# Side chains at the interface of a minibinder and MraZ

The target, the transcriptional regulator MraZ from Pseudomonadota: MFRGSTQLSLDSKGRLAIPAKYRDELFASCGGNIVVTADPSRCLLIYPQPVWEPIEKKLNSFPSLSPQIRSLQRLIIGNASDVEMDSSGRILISAPLRQFAGLQKEVVLAGQGEKFELWDMAKWDLEIDTATTYKDGDIPPELEGFSL

The starting minibinder, 68 residues long: SEEADENADFAVALMMVKHLFRDRLEEARRKGDREELRAVLMFFRRIRRALENGDYEEYRRLMRELAS

Predicted starting complex, target first:
Amino acid sequence: MFRGSTQLSLDSKGRLAIPAKYRDELFASCGGNIVVTADPSRCLLIYPQPVWEPIEKKLNSFPSLSPQIRSLQRLIIGNASDVEMDSSGRILISAPLRQFAGLQKEVVLAGQGEKFELWDMAKWDLEIDTATTYKDGDIPPELEGFSL
Amino acid sequence: SEEADENADFAVALMMVKHLFRDRLEEARRKGDREELRAVLMFFRRIRRALENGDYEEYRRLMRELAS
């Protein structure tokens, strides 16, 4: 299970070095086979391939009766990119995905159970600030990551 | 596995709610409109509660409502 956040830098080619504490688990669970895609919150989602597969299947199973559901399928499925973690623990984040999430050099990799979120550092700081200033208790704790 | 299916159901539900309500959530947060924030989040809470209770018929009904 992935948890906590790590501040990282993308290299000049857009590669992200996965923290060493996760590398053994990723190699053991998925052989370093990873899926990166866009999220509606304008961050990136990073999944081990076995975790991604049931999500993709369920999302594809919805009848695309509305333009909004079709656009979600295009966003999530259409931007899904298979990447392989190299022997140094790096994954390539494509230029289109970096542009989607507004990633600069400094990023935050946030563990979220069986997946990661990858945020531009400035956007992550705003997300944390927003979550801490919403104090009425109207938002259930399990939805705090939904702090748009 | 059963746990993996539940995690995928939750992930898809969260993606859909974020996508369909993103503009409403951003607008409501910007204006401090707590009633709108609550309304959107209460719909997601219904989906989450259905999954936690193992009520997969209610979950599928709510997800179909989102898709329509």

The site on MraZ included a largely hydrophobic helical surface (I55, F62, I69, L72, I76), a more polar patch around D39 and P40, and a C-terminal stretch containing I139, L143 and F146. The binder's first helix made most of the starting contacts, its second met the C-terminal stretch, and its third touched the helical surface. All structures and binding outcomes here were predicted by computer, and none was measured.

## The edge of the site and the target's tail

The first design carried the binder replacement N7->H, and its predicted affinity stayed about level with the start. N7, in helix 1, had hydrogen-bonded to the target's E114, which histidine only grazed. That bond apparently contributed little, and the starting design was retained.

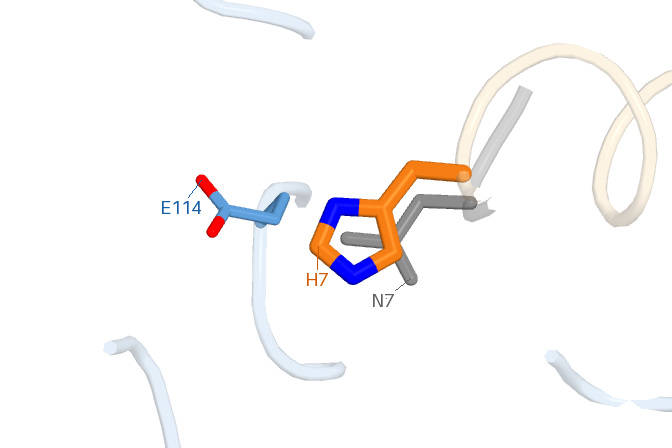
N7->H beside target E114, with the old side chain in gray, the new one in orange and target residues in blue. Throughout, dashed lines are the polar contacts of just the one model drawn; the text goes by what most predictions agree on, which may be fewer bonds.

After F44->L in helix 2, predicted binding was better than that of the best design so far. Phenylalanine had rested against the target's L143, while leucine reached both L143 and the terminal L148. Binder K18 and L41 also picked up target L148, although L14 and V17 lost their packing against target F146. The smaller side chain may have let the tail settle more comfortably. L44 was carried forward.

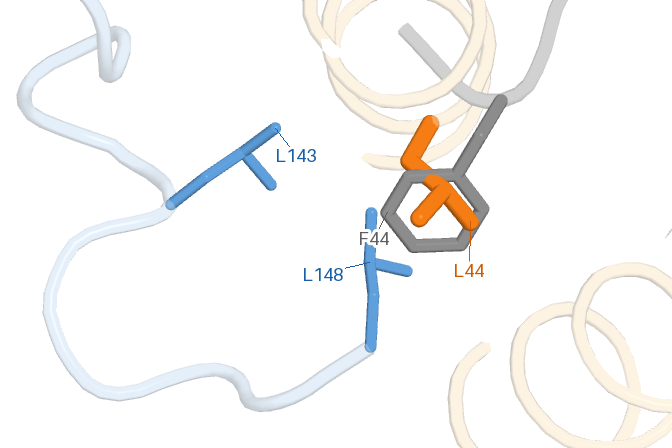
F44->L with target L143 and L148.

When R29->K and R45->M were introduced together, modelled binding improved. In helix 1, K29 kept arginine's salt bridge to target E127, its contact with T130 and its hydrogen bond to the L148 backbone, and added packing against L148. In helix 2, M45 stayed beside target E142 and exchanged P140 for L143, a suitable partner for a hydrophobic side chain. Neither replacement was tested alone, so the credit belonged to the pair, and both were kept.

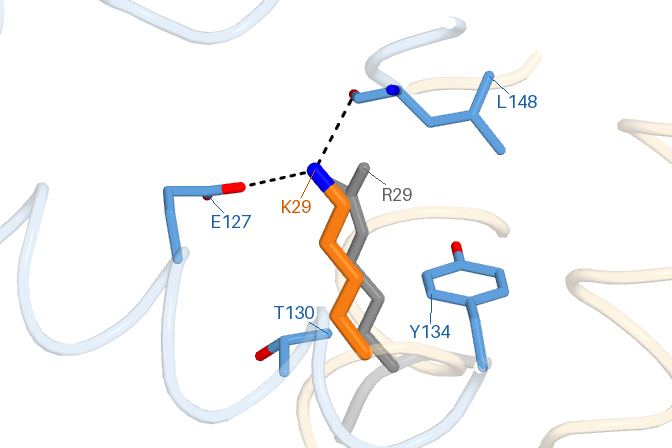
R29->K with target E127, T130, Y134 and L148.

The M42->R variant's computed affinity was about level with the best design so far. Methionine had lain against the target's P140 and L143, whereas arginine found no lasting partner. Binder M45 gained contact with target P140, perhaps compensating. The replacement was not kept.

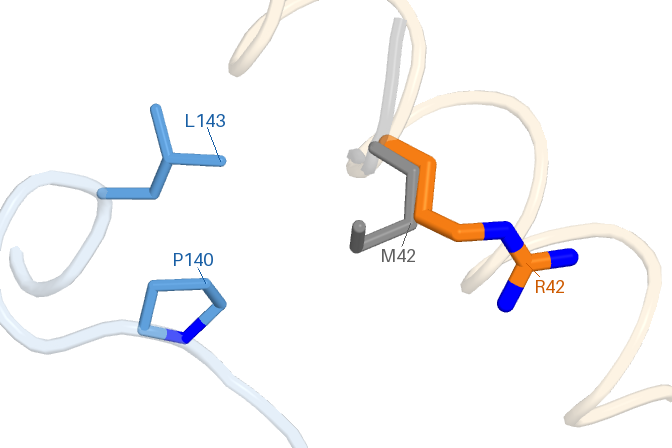
M42->R with target P140 and L143.

## Helix 1 and the target's polar residues

With L14->G, K18->L and L37->I, predicted binding was far worse than that of the best design so far. K18 had formed salt bridges with the target's D39 and E117; leucine could form neither and lay against F146 instead. Binder position 14 touched the target only lightly before and after, though glycine can destabilize a helix, and I37 preserved the contact with target Y134. The lost charge was a plausible cause, but this design could not separate the effects.

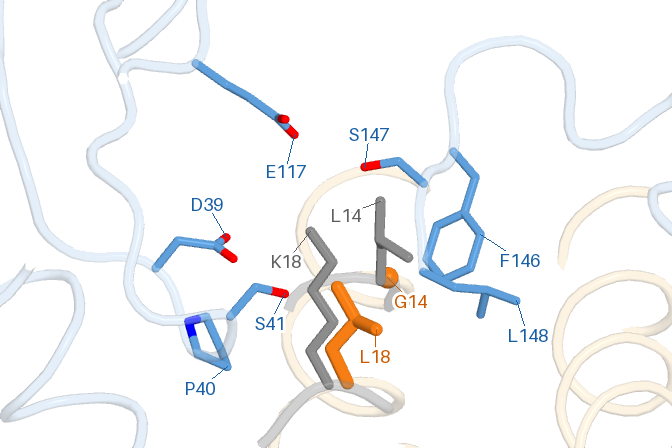
K18->L and L14->G with target residues including D39, P40, E117 and F146.

When N7->H, K29->T and R34->K went into the best design so far, modelled binding declined sharply. T29 contacted the target's Y134 but gave up lysine's interactions with E127, T130 and L148. Binder K34 maintained the salt bridge to target D138, and H7 rested against target E114 without the hydrogen bond. Since N7->H had been neutral earlier, suspicion fell mainly on position 29.

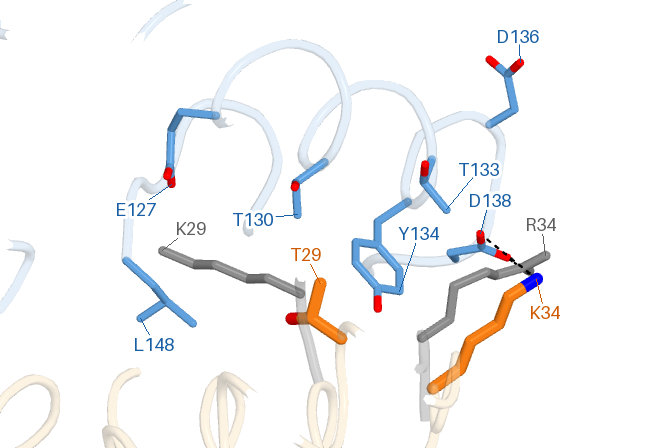
R34->K and K29->T with target residues including E127, Y134, D138 and L148.

The K29->L variant's predicted affinity sank far below the best design so far. Leucine merely brushed the target's Y134, and the links to E127, T130 and L148 disappeared. Binder F10 and V40 also lost their hold on the target's tail. This single replacement suggested that position 29 needed a long, positive side chain, since both lysine and arginine could tie target E127 to the end of the tail.

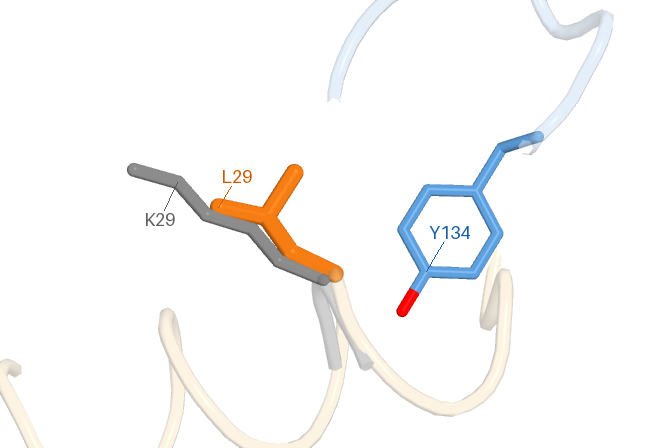
K29->L near target Y134, with the old binder laid onto the new pose.

After L20->P, computed binding was far worse than that of the best design so far. L20 had leaned on the target's Q68, but the proline variant could not be placed reliably on MraZ, so its contacts were unknown. Proline lacks the backbone hydrogen that a helix uses for bonding, and it probably disrupted helix 1.

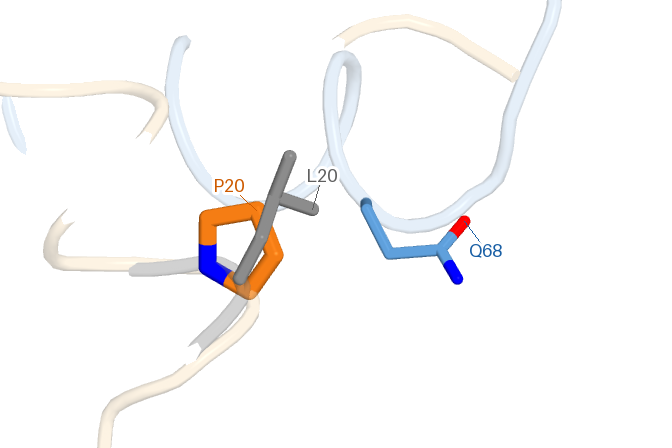
L20->P with target Q68.

When K18->I was introduced alone, predicted binding fell steeply. Isoleucine still touched the target's P40, along with S41, but lost the salt bridges to D39 and E117 and the packing against L148. Together with the earlier leucine design, this suggested that hydrophobic bulk could not substitute for a positive charge beside this acidic patch.

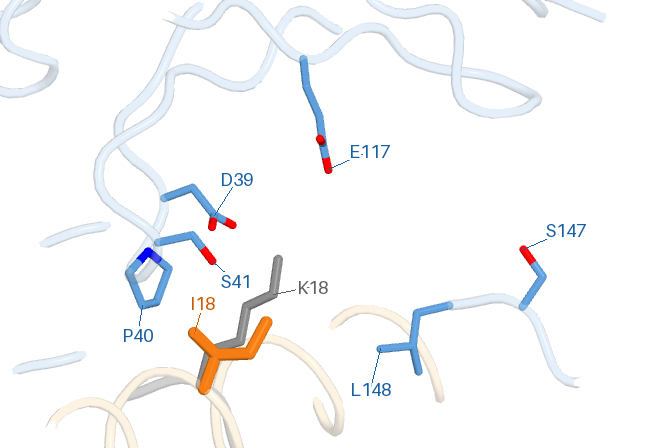
K18->I with target residues including D39, P40, S41 and E117.

## The hydrophobic faces of helices 1 and 2

The design combining L37->I and M42->E had an expected affinity about level with the best design so far. Binder I37 sat against target Y134 as leucine had. E42 let go of the target's P140 and L143, and binder M45 again picked up P140. Position 42 had now accepted either charge, so its packing looked dispensable. Neither replacement was carried forward.

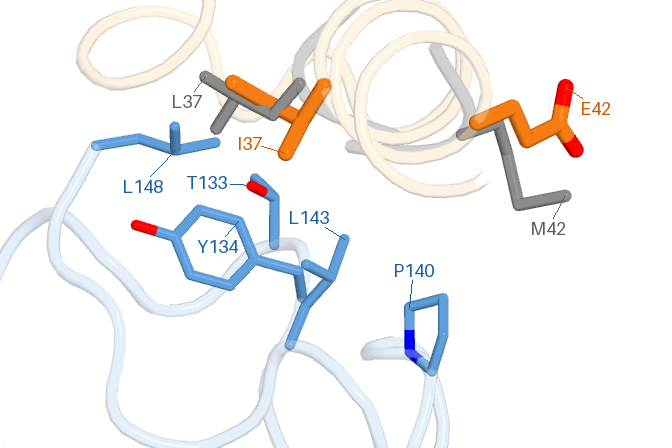
L37->I and M42->E with target residues including Y134, P140 and L143.

After L14->T, M15->Q and M16->W, modelled binding was far worse than that of the best design so far. M15 had nestled among the target's I55, L72 and I76, and glutamine traded that packing for a hydrogen bond to D39. W16 kept target I69 and L72 but exchanged F62 for Q68, while T14 settled against target F146. Polarity at position 15 or bulk at 16 may have suited the hydrophobic surface poorly, though neither was tested separately.

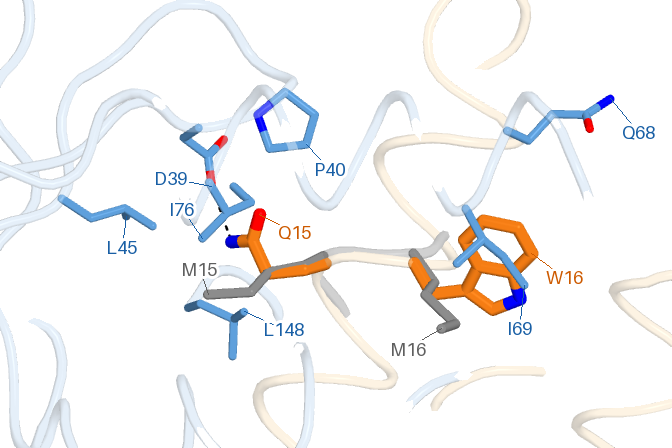
M15->Q and M16->W with target residues including D39, Q68, I69 and I76.

When L37->I and L41->K were introduced, predicted binding held steady. K41 lost target I139 but still lay along L143, F146 and L148, and it hydrogen-bonded to the backbones of L143 and F146. Lysine's long carbon chain apparently did much of leucine's job. Binder I37 left target Y134 and only skimmed L148. The best design so far was unchanged.

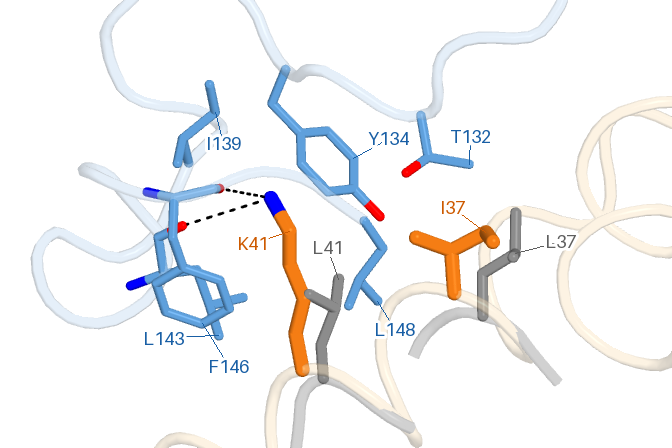
L41->K and L37->I with target residues including Y134, I139, L143, F146 and L148.

## Around the target's I55 and D138

With A8->D, R38->H and L41->F, computed affinity dropped below the best design so far. D8 kept alanine's contacts with target P54, I55 and K58, but its binder neighbors N7 and A11 lost their hydrogen bond to E114 and packing on I55, respectively. H38 gave up arginine's hydrogen bond to the target's D138 backbone. F41 retained target L143 and gained P140, but lost I139, F146 and L148. Any of these changes could have contributed.

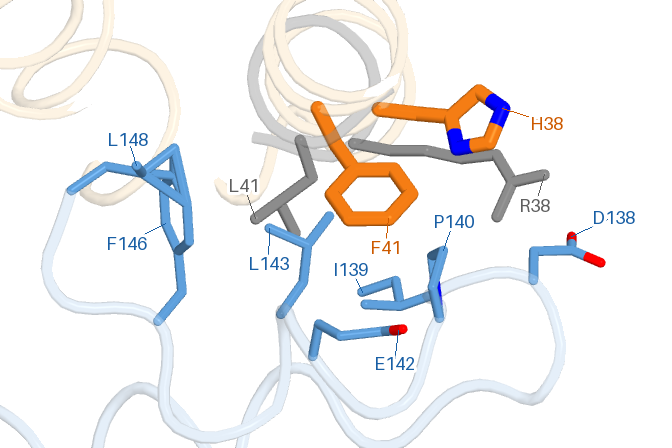
L41->F and R38->H with target residues including D138, I139, P140 and L143.

After A8->K and R49->K, predicted binding was worse than that of the best design so far. K49 preserved the salt bridge to target E142, and K8 kept alanine's packing while adding a salt bridge to target E114. Yet binder N7 and A11 lost the same interactions as in the aspartate design. Seeing this with opposite charges hinted that position 8 favored a small side chain, although both designs carried other replacements.

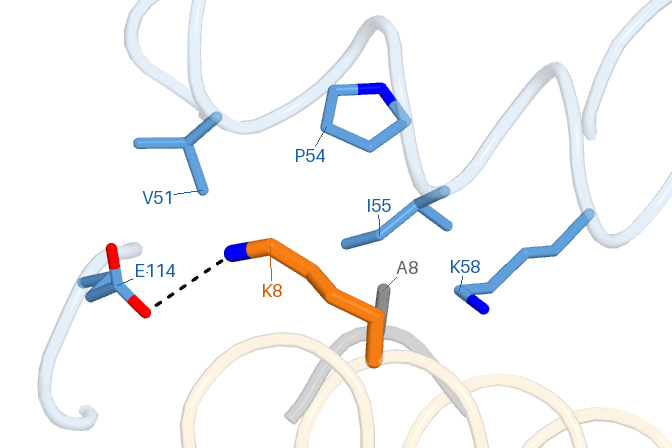
A8->K with target V51, P54, I55, K58 and E114.

When R34->K and M42->R were combined, modelled binding was essentially unchanged, and neither was kept. K34 maintained the salt bridge to target D138 and touched Y134, while binder R42 again lacked a stable partner. Binder K18 lost its bridge to target E117 at no evident cost, suggesting that this was the less important of its acidic partners.

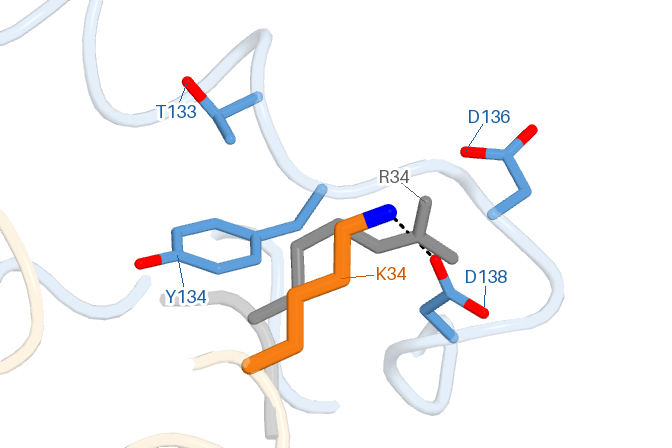
R34->K with target T133, Y134, D136 and D138.

With E6->R, M15->L and E36->F, predicted affinity rose above the best design so far. Binder positions 6 and 36 made no persistent target contact before or after. L15 kept only target I76 of methionine's partners, and binder V12 shifted from target L59 to I55. These contacts did not explain the gain. Leucine's fit or the binder's more positive charge might have helped, and all three replacements were kept.

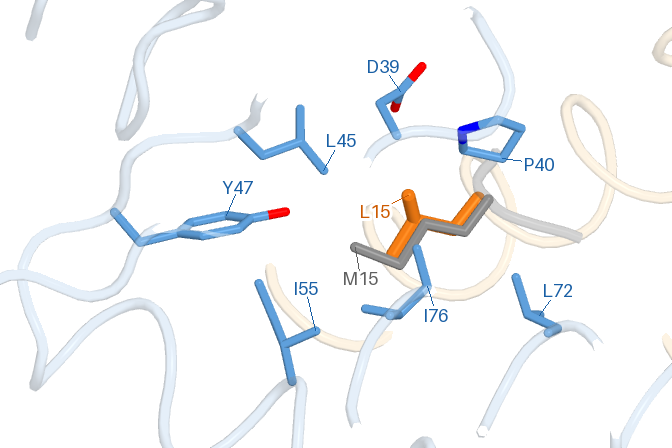
M15->L with target residues including I55, L72 and I76.

## The whole interface

The best design overall carried E6->R, M15->L, R29->K, E36->F, F44->L and R45->M. It was predicted to bind far better than the start, with a confidently modelled interface.

Its sequence: SEEADRNADFAVALLMVKHLFRDRLEEAKRKGDREFLRAVLMFLMRIRRALENGDYEEYRRLMRELAS

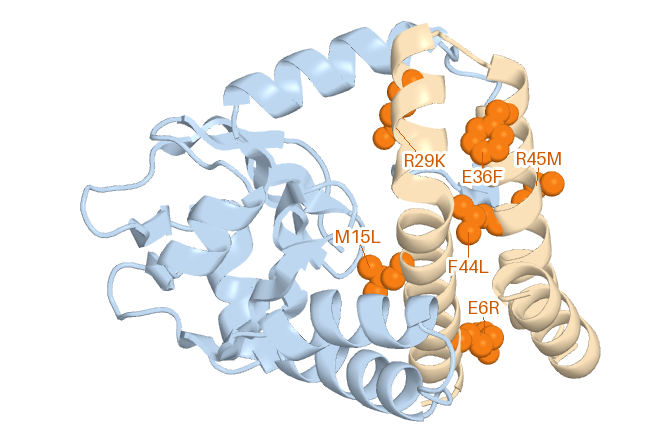
The whole final complex, with MraZ in pale blue, the binder in pale orange and side chains that differ from the start as orange spheres.

Against MraZ, the predictions favored an unbroken first helix with long, positive side chains at binder positions 18 and 29, the former facing target D39 and the latter E127 and the L148 backbone. Along the same helix, they favored a small residue at 8 and hydrophobic ones at 12, 15 and 16, covering the target's I55, F62, I69, L72 and I76.

In helix 2, they favored leucine over phenylalanine at 44, methionine at 45 in company with K29, and an aliphatic stretch at 41, from leucine or lysine, against the target's tail. Binder positions 7, 34, 37 and 42 appeared tolerant of the replacements tried. The clearest things to avoid were uncharged residues at 18 or 29 and proline at 20. On the weaker evidence of combined replacements, the predictions also disfavored larger, charged residues at 8, glutamine at 15 with tryptophan at 16, and phenylalanine at 41.